The surface our binder covers is a patchwork of helix, strand and loop on an ATP-dependent endonuclease from Streptomyces, possibly a single domain of that enzyme. Against it lie the two helices of a 65-residue minibinder. Every structure and binding change here is computed, not measured in the lab.

Here is the target: MTAKFAMSLMDDIDHPELVLFCEDDYAGTLIDALINQEDPDLGRRVEILAVGAASTVTTLGSLAAAGRLPGVSLGVLDADQRAQDGCVVLPGSQAPEKEVFDALDEAAWETVARRLDVRAGELLQAVDDARQIDNHHAWTRRVAEHLGPRVRTDRVWEAIAAVWAKDAVDPQERASFVNSIQQHLAIQS

And here is the starting binder: QRRRRRYRRVMRKLLPQLREIVRLLEEVKEEDEDDEEAIEELEEEIEILWRALMRLLRRVRRARR

Structure prediction before any mutation:
């Protein structure tokens, strides 16, 4: 009986077995949503750390692959980046906000509106207005501002990410992404 | 509580330092990839900061309970 099996019998222990590092909190929220949709038990075993820049993720990923970072860790790059040693790439082909906003259809936005307890028509108008801005990094904040002064941007993004991970992302890409993390953890433990 | 808030504040100070040292390592590799001593020194600094972050992450997770 291995130590890993014994630890699984103590499911209520909060021990991060894997650290995933990513560019920012936007990416981190997507990673969390994808993992919890596919494998909630893995979600409890992972800690996600936003390190600030894609070049930081790739450099830390290279060091992790070289055995220089203690513990088990893996880089997660935005979908518009190339795969690198010690890193995997988010589903899709674009930066987080652009990928997610492009992927949600009207029914998905209605589900987001229900999660946020706002009118669907108001949310759809907010999204339409926000997307006219060239800087996609501002879209979620502009949606939150449109919805009201008490609506927090991080809450809006969490709702969007959850709906995207469940209903809009390609299920095979989601499964492949989570499987690559599971395989990394299995090999390195 | 007070311990959890303290740990998070320290983490927020360590992350910019980690990013800056990674940036310096990238510059050295681009400008003088043959300076193995400088590269190794920067990689060791990254390891030290990484260990500190991992310890703080574990404390933050325990404090959330």
């Amino acid at each position: 009986m291995t130590a890993k099996f014994a630890m699984s019998l103590m499911d209520d222990i909060d021990h991060p077995e894997l650290v995933l590092f990513c560019e920012d909190d936007y990416a981190g929220t997507l990673i969390d949503a994808l993992i919890n949709q596919e494998d909630p038990d893995l979600g409890r075993r992972v800690e996600i750390l936003a390190v600030g820049a894609a070049s930081t993720v790739t450099t830390l990923g290279s060091l992790a692959a070289a055995g220089r970072l203690p513990g088990v860790s893996l880089g997660v790059l935005d979908a518009d980046q190339r795969a690198q040693d010690g890193c995997v790439v988010l589903p899709g082909s674009q930066a987080p906000e652009k990928e997610v906003f492009d992927a949600l259809d009207e029914a998905a936005w209605e589900t987001v509106a229900r999660r946020l307890d706002v009118r669907a028509g108001e949310l759809l108008q907010a999204v339409d207005d926000a997307r006219q801005i060239d800087n996609h990094h501002a879209w979620t904040r502009r949606v939150a501002e449109h919805l009201g002064p008490r609506v927090r941007t991080d809450r809006v993004w969490e709702a969007i990410a959850a709906v995207w991970a469940k209903d809009a992302v390609d299920p095979q890409e989601r499964a492949s992404f989570v499987n690559s993390i599971q395989q990394h953890l299995a090999i390195q433990s | 509580q007070r311990r959890r808030r303290r740990y998070r504040r320290v983490m927020r100070k360590l992350l910019p330092q980690l990013r800056e040292i990674v940036r310096l390592l990238e510059e050295v590799k681009e400008e003088d990839e043959d300076d193995e001593e400088a590269i190794e020194e920067l990689e060791e600094e990254i390891e030290i900061l990484w260990r500190a972050l991992m310890r703080l992450l574990r404390r933050v997770r325990r404090a959330r309970r």

We compare each design with the reference, the best design so far, which at first is this starting binder.

## Design 1

With L15F/I46G, predicted affinity decreases sharply. In the reference, binder Leu15 only grazes target Ala50, while Ile46 rests against target Leu63. The model cannot place the variant reliably. Glycine removes that packing and tends to destabilize helices, a plausible cause, though the bulkier phenylalanine may contribute.

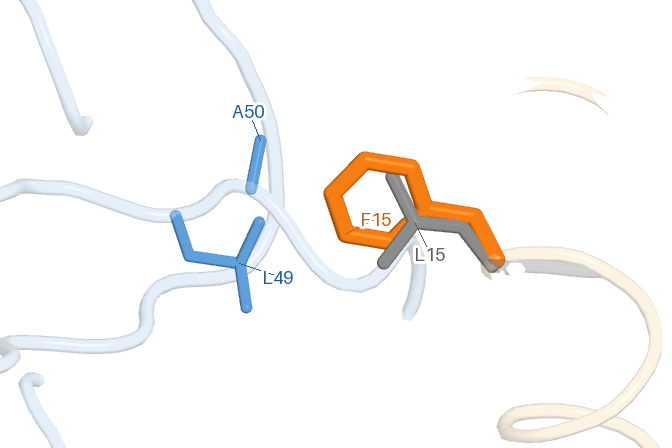
L15F near target Leu49 and Ala50, overlaid on the reference pose, with the old side chain gray, the new one orange and target residues blue. Here and below, any dashes link polar atoms that lie close in one sampled model; the text counts only contacts that most of the models share.

## Design 2

L15Q/E26A ranks far lower, and its position on the target is uncertain. Binder Glu26 hydrogen-bonds to target Ser55 and Thr59, which alanine's side chain cannot do. That loss may matter, but position 15 turns polar at the same time.

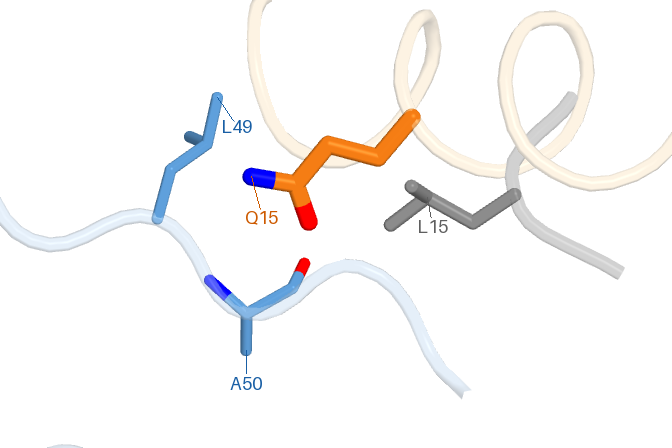
L15Q beside target Leu49 and Ala50.

## Design 3

E40D/E47D is expected to be a much weaker binder. Both binder glutamates, on the second helix, form salt bridges with target Arg68. Aspartate keeps the charge, yet no dependable pose emerges, so its shorter reach or poorer helix propensity may be responsible.

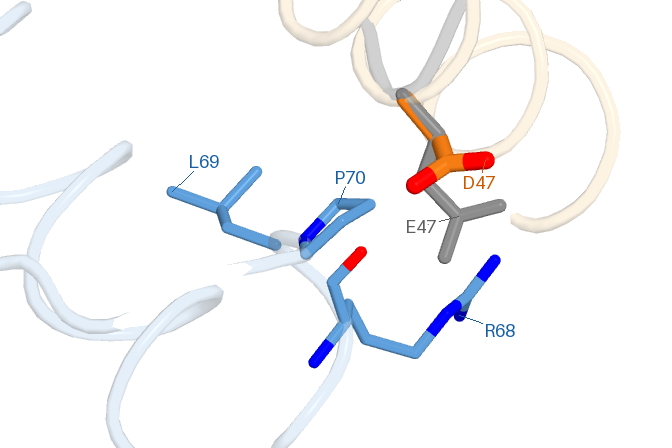
E47D overlaid on the reference pose, with target Arg68, Leu69 and Pro70.

## Design 4

I46L/E47Q also ranks far lower, without a settled binding mode. Leucine moves the branch point of the side chain facing target Leu63, and glutamine removes a charge paired with target Arg68. Both look conservative, and we cannot separate their effects.

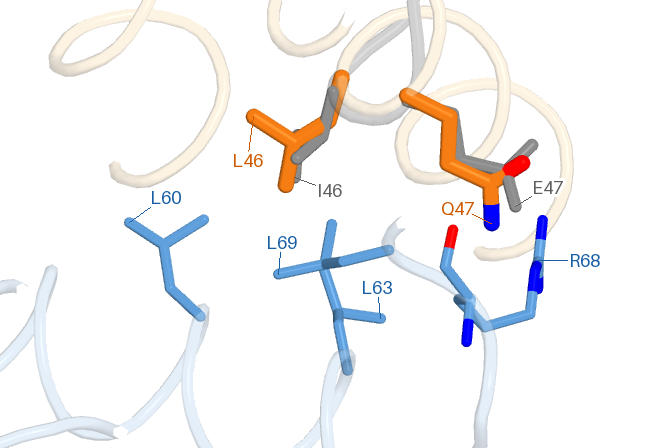
I46L/E47Q overlaid on the reference pose, with target Leu60, Leu63, Arg68 and Leu69.

## Design 5

Predicted affinity decreases steeply for E40Y/E43Q. Binder Glu40 and Glu43 both pair with target Arg68, and Glu43 also lies against target Leu63. Removing two charges while adding a large ring may be too much here, though the placement is too uncertain to tell.

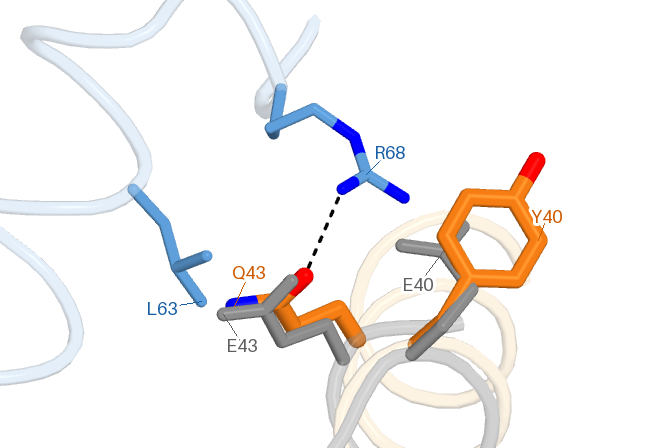
E40Y/E43Q with target Leu63 and Arg68.

## Design 6

R51F/M54K is expected to bind much more weakly, and it docks unconvincingly. In the reference, binder Arg51 leans on target Pro70, and Met54 on target Val19. Lysine would bring a charge to that nonpolar valine, a possible penalty alongside the rigid ring at 51.

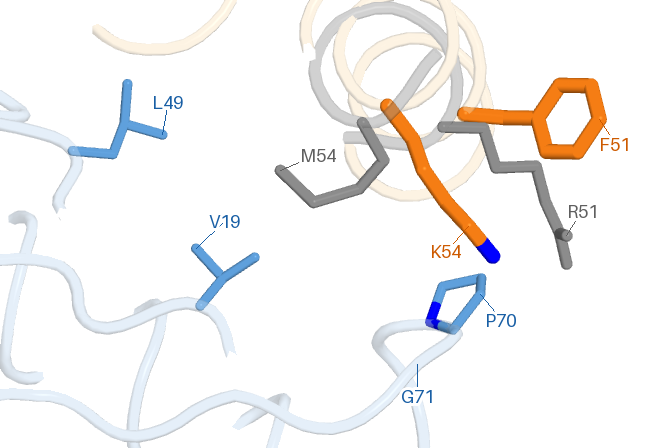
R51F/M54K overlaid on the reference pose, with target Val19, Leu49, Pro70 and Gly71.

## Design 7

E43M/R65K ranks far below the reference. Methionine gives up binder Glu43's salt bridge to target Arg68, while Arg65, at the binder's tail, only brushes target Asp14. The lost bridge is a candidate explanation, but we have no trustworthy pose to check.

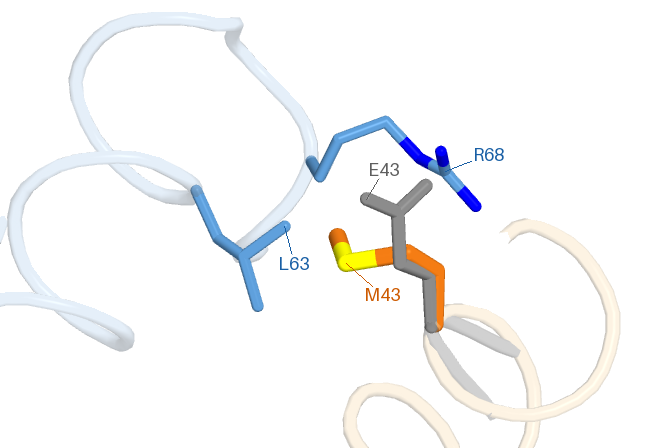
E43M overlaid on the reference pose, with target Leu63 and Arg68.

## Design 8

With E43I/R61W, predicted affinity increases greatly, and this design becomes the reference. Binder Ile43 gives up the salt bridge but packs against target Leu63 and Arg68, so that bridge is evidently not indispensable.

At 61, the binder's arginine touched target Pro16, hydrogen-bonded to the backbone of Arg44 and Val46, and paired with target Glu47. Tryptophan instead spreads across target Ile13, His15, Pro16, Arg45, Val46 and Glu47, hydrogen-bonding to the last. Binder Arg8 now supplies a salt bridge to that glutamate. A broad ring with its own hydrogen-bond donor seems to suit this patch, though the gain belongs to both mutations together.

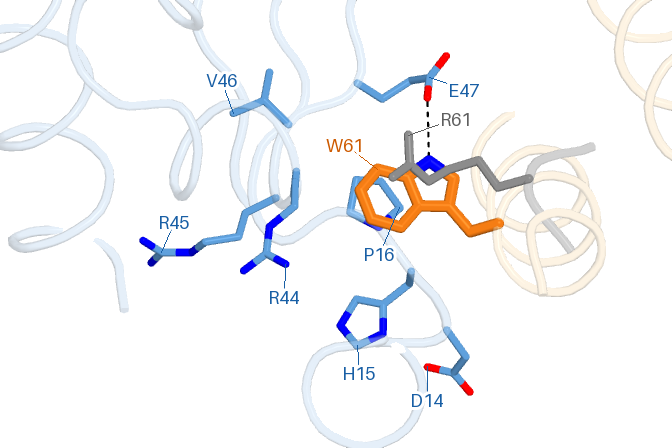
R61W among target Asp14, His15, Pro16, Arg44, Arg45, Val46 and Glu47.

## Design 9

V22Y/E26H is expected to be a far weaker binder, with no clear docking position. Binder Val22 nestles against target Thr56, Thr59 and Leu60, where tyrosine may not fit. Histidine could also disrupt binder Glu26's hydrogen bond to Thr59.

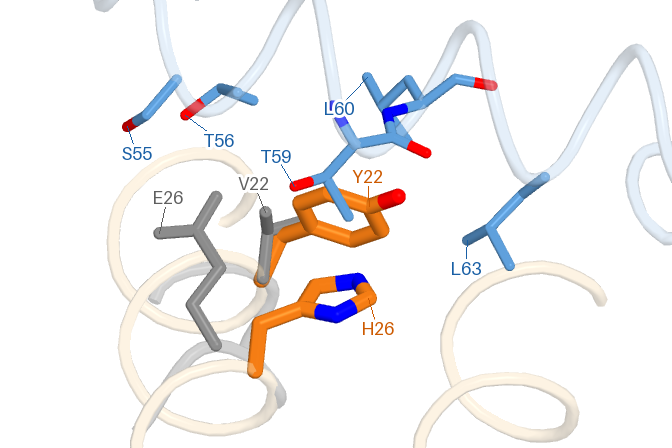
V22Y/E26H overlaid on the reference pose, with target Ser55, Thr56, Thr59, Leu60 and Leu63.

## Design 10

For L18H/R19K, predicted affinity decreases heavily, and the pose is unreliable. Binder Leu18 lies against target Leu60, and Arg19 against target Gly52. Lysine preserves the charge, so a polar histidine at the leucine contact looks the likelier cause.

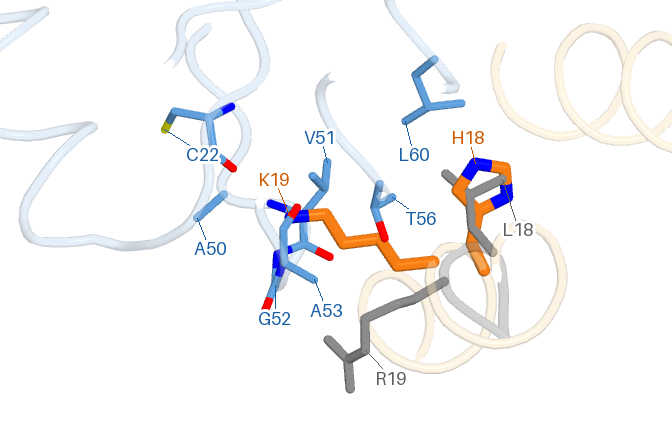
L18H/R19K overlaid on the reference pose, with target residues including Gly52, Thr56 and Leu60.

## Design 11

I43L/R64E ranks far lower, and the model cannot settle on a complex. Binder Ile43 packs against target Leu63 and Arg68, whereas Arg64 hardly reaches target Arg44. Isoleucine's particular shape may matter, but the charge reversal at 64 prevents a firm conclusion.

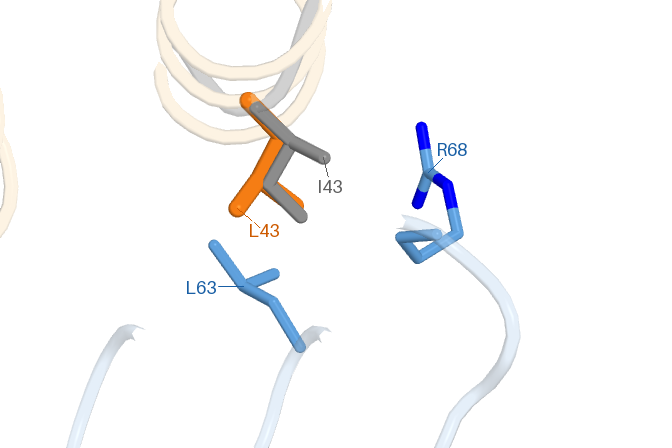
I43L with target Leu63 and Arg68.

## Design 12

Predicted affinity decreases with R51L/R65N. Binder Leu51 keeps arginine's contact with target Pro70, and Asn65 loses a faint touch on target Asp12. Elsewhere, binder Leu15 gains target Leu49, while Val22 leaves target Leu60 and Arg62 leaves target Asp14. Those indirect losses may explain the decline.

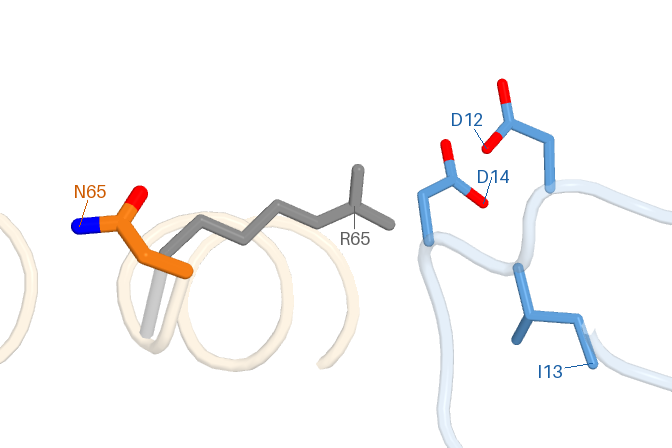
R65N near target Asp12, Ile13 and Asp14.

## Design 13

V22A/E40Q leaves predicted affinity essentially unchanged, and we keep the reference. Binder Ala22 still touches target Thr56 and Thr59 but loses Leu60. Gln40 has only a glancing contact with target Arg68 in place of the salt bridge, and Ile43 no longer packs on that arginine. These contacts seem dispensable, unless new ones, such as binder Arg19 on target Ala53, compensate.

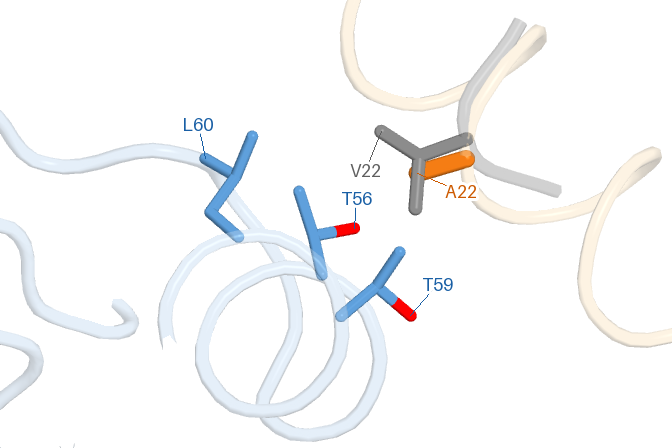
V22A with target Thr56, Thr59 and Leu60.

## Design 14

R19E/L53I is expected to be a stronger binder, and we carry both mutations forward. Binder Glu19 rests on target Thr56, where arginine touched Gly52. Ile53 just reaches target Leu49, while the leucine had no steady contact. Binder Met11 also gains target Leu49 and Trp61 gains target Asp14, although Met54 loses target Val19. Better coverage of the nonpolar Leu49 may help, but neither mutation is tested alone.

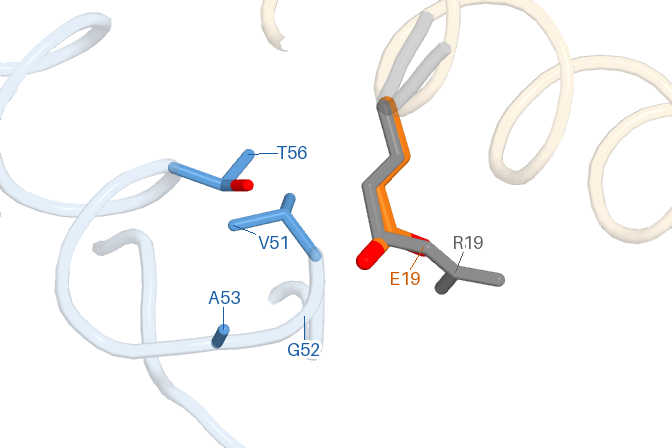
R19E with target Val51, Gly52, Ala53 and Thr56.

## Design 15

L57F/R58A ranks much lower. Binder Phe57 keeps target Pro16 and Glu47 but trades Leu49 for Val19, and Ala58 scarcely meets target His15, where arginine packed. Binder Arg8's salt bridge disappears, as do the contacts of Glu19 with target Thr56 and Trp61 with target Val46. The larger ring, the shorter side chain or both may shift the binder's seating.

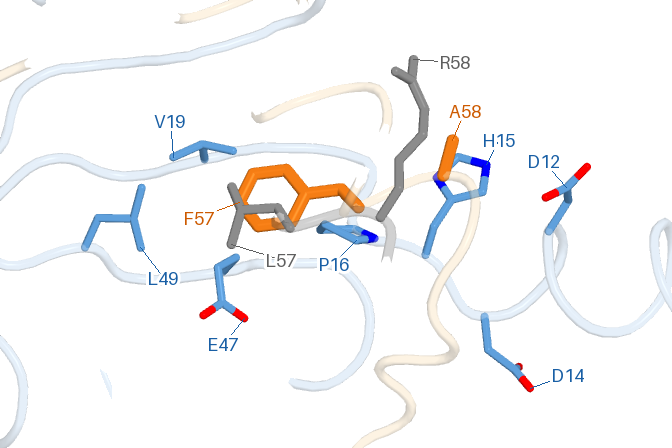
L57F/R58A with target residues including His15, Pro16, Val19, Glu47 and Leu49.

## Design 16

E30A/W50F is expected to be a weaker binder. Binder position 30 makes no steady contact either way. Trp50 covers target Val19, Phe21, Leu49 and Leu69 and hydrogen-bonds to the Pro70 backbone. Phenylalanine keeps most of the packing and touches Pro70, but loses Leu49 and cannot donate that bond, which probably explains the decline.

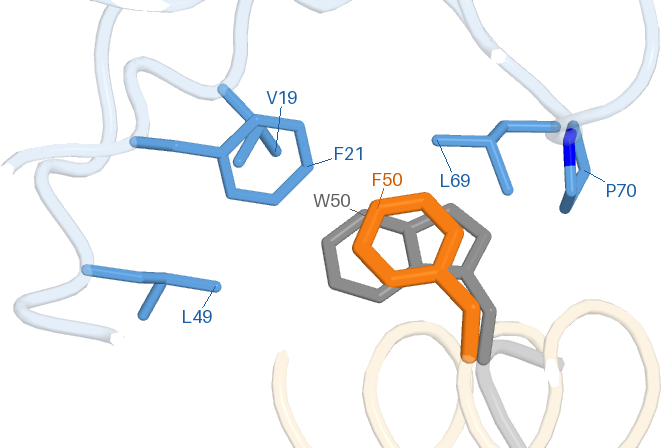
W50F with target Val19, Phe21, Leu49, Leu69 and Pro70.

## Design 17

With R8G/E47L, predicted affinity decreases sharply, and no credible pose remains. Glycine removes binder Arg8's salt bridge to target Glu47 and may loosen the first helix. The binder's own Glu47 only skims target Arg68 in this reference, so direct contacts say little about the leucine's effect.

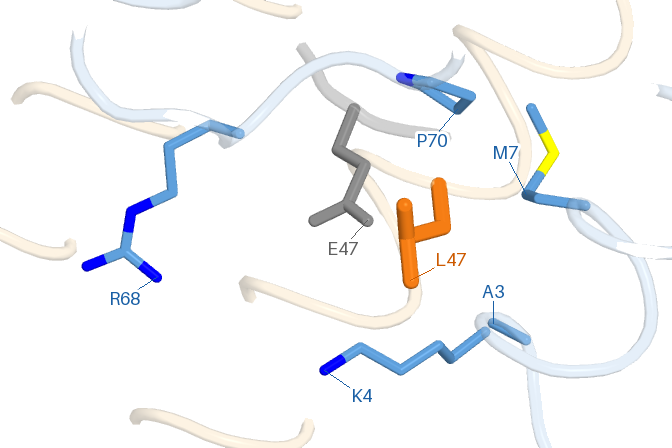
E47L overlaid on the reference pose, with target Ala3, Lys4, Met7, Arg68 and Pro70.

## What this target wants

The best design overall is Design 14, carrying R19E/E43I/L53I/R61W. It ranks far higher than the start, with a confidently modelled interface.

Its sequence is: QRRRRRYRRVMRKLLPQLEEIVRLLEEVKEEDEDDEEAIEELIEEIEILWRAIMRLLRRVWRARR

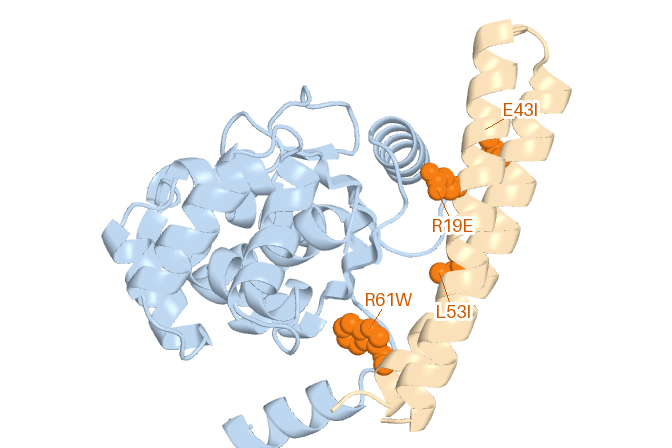
The final complex, with the target pale blue, the binder pale orange and the mutated side chains as orange spheres.

The predictions favor two binder tryptophans that both pack and hydrogen-bond: Trp50 on the nonpolar patch around target Val19 and Phe21, and Trp61 between the target's Pro16 loop and Glu47. They favor aliphatic support around these, with binder Ile43 and Ile46 on target Leu63, Leu18 on Leu60, and Met11 and Leu57 on Leu49. Position 22 appears to suit a small side chain, valine or alanine.

Among polar contacts, the favored design keeps binder Glu26 on target Ser55 and Thr59, Glu19 on Thr56, Arg8 on target Glu47, Arg58 on His15 and Arg62 on Asp14. Binder Glu40's salt bridge looks optional, whereas every design replacing binder Glu47 ranks far lower.

The predictions argue against glycine in the helices, bulky rings at 22 or 57, polar residues at 18 or 54, and a smaller ring at 50. Since the mutations all come in pairs, each of these preferences remains an inference.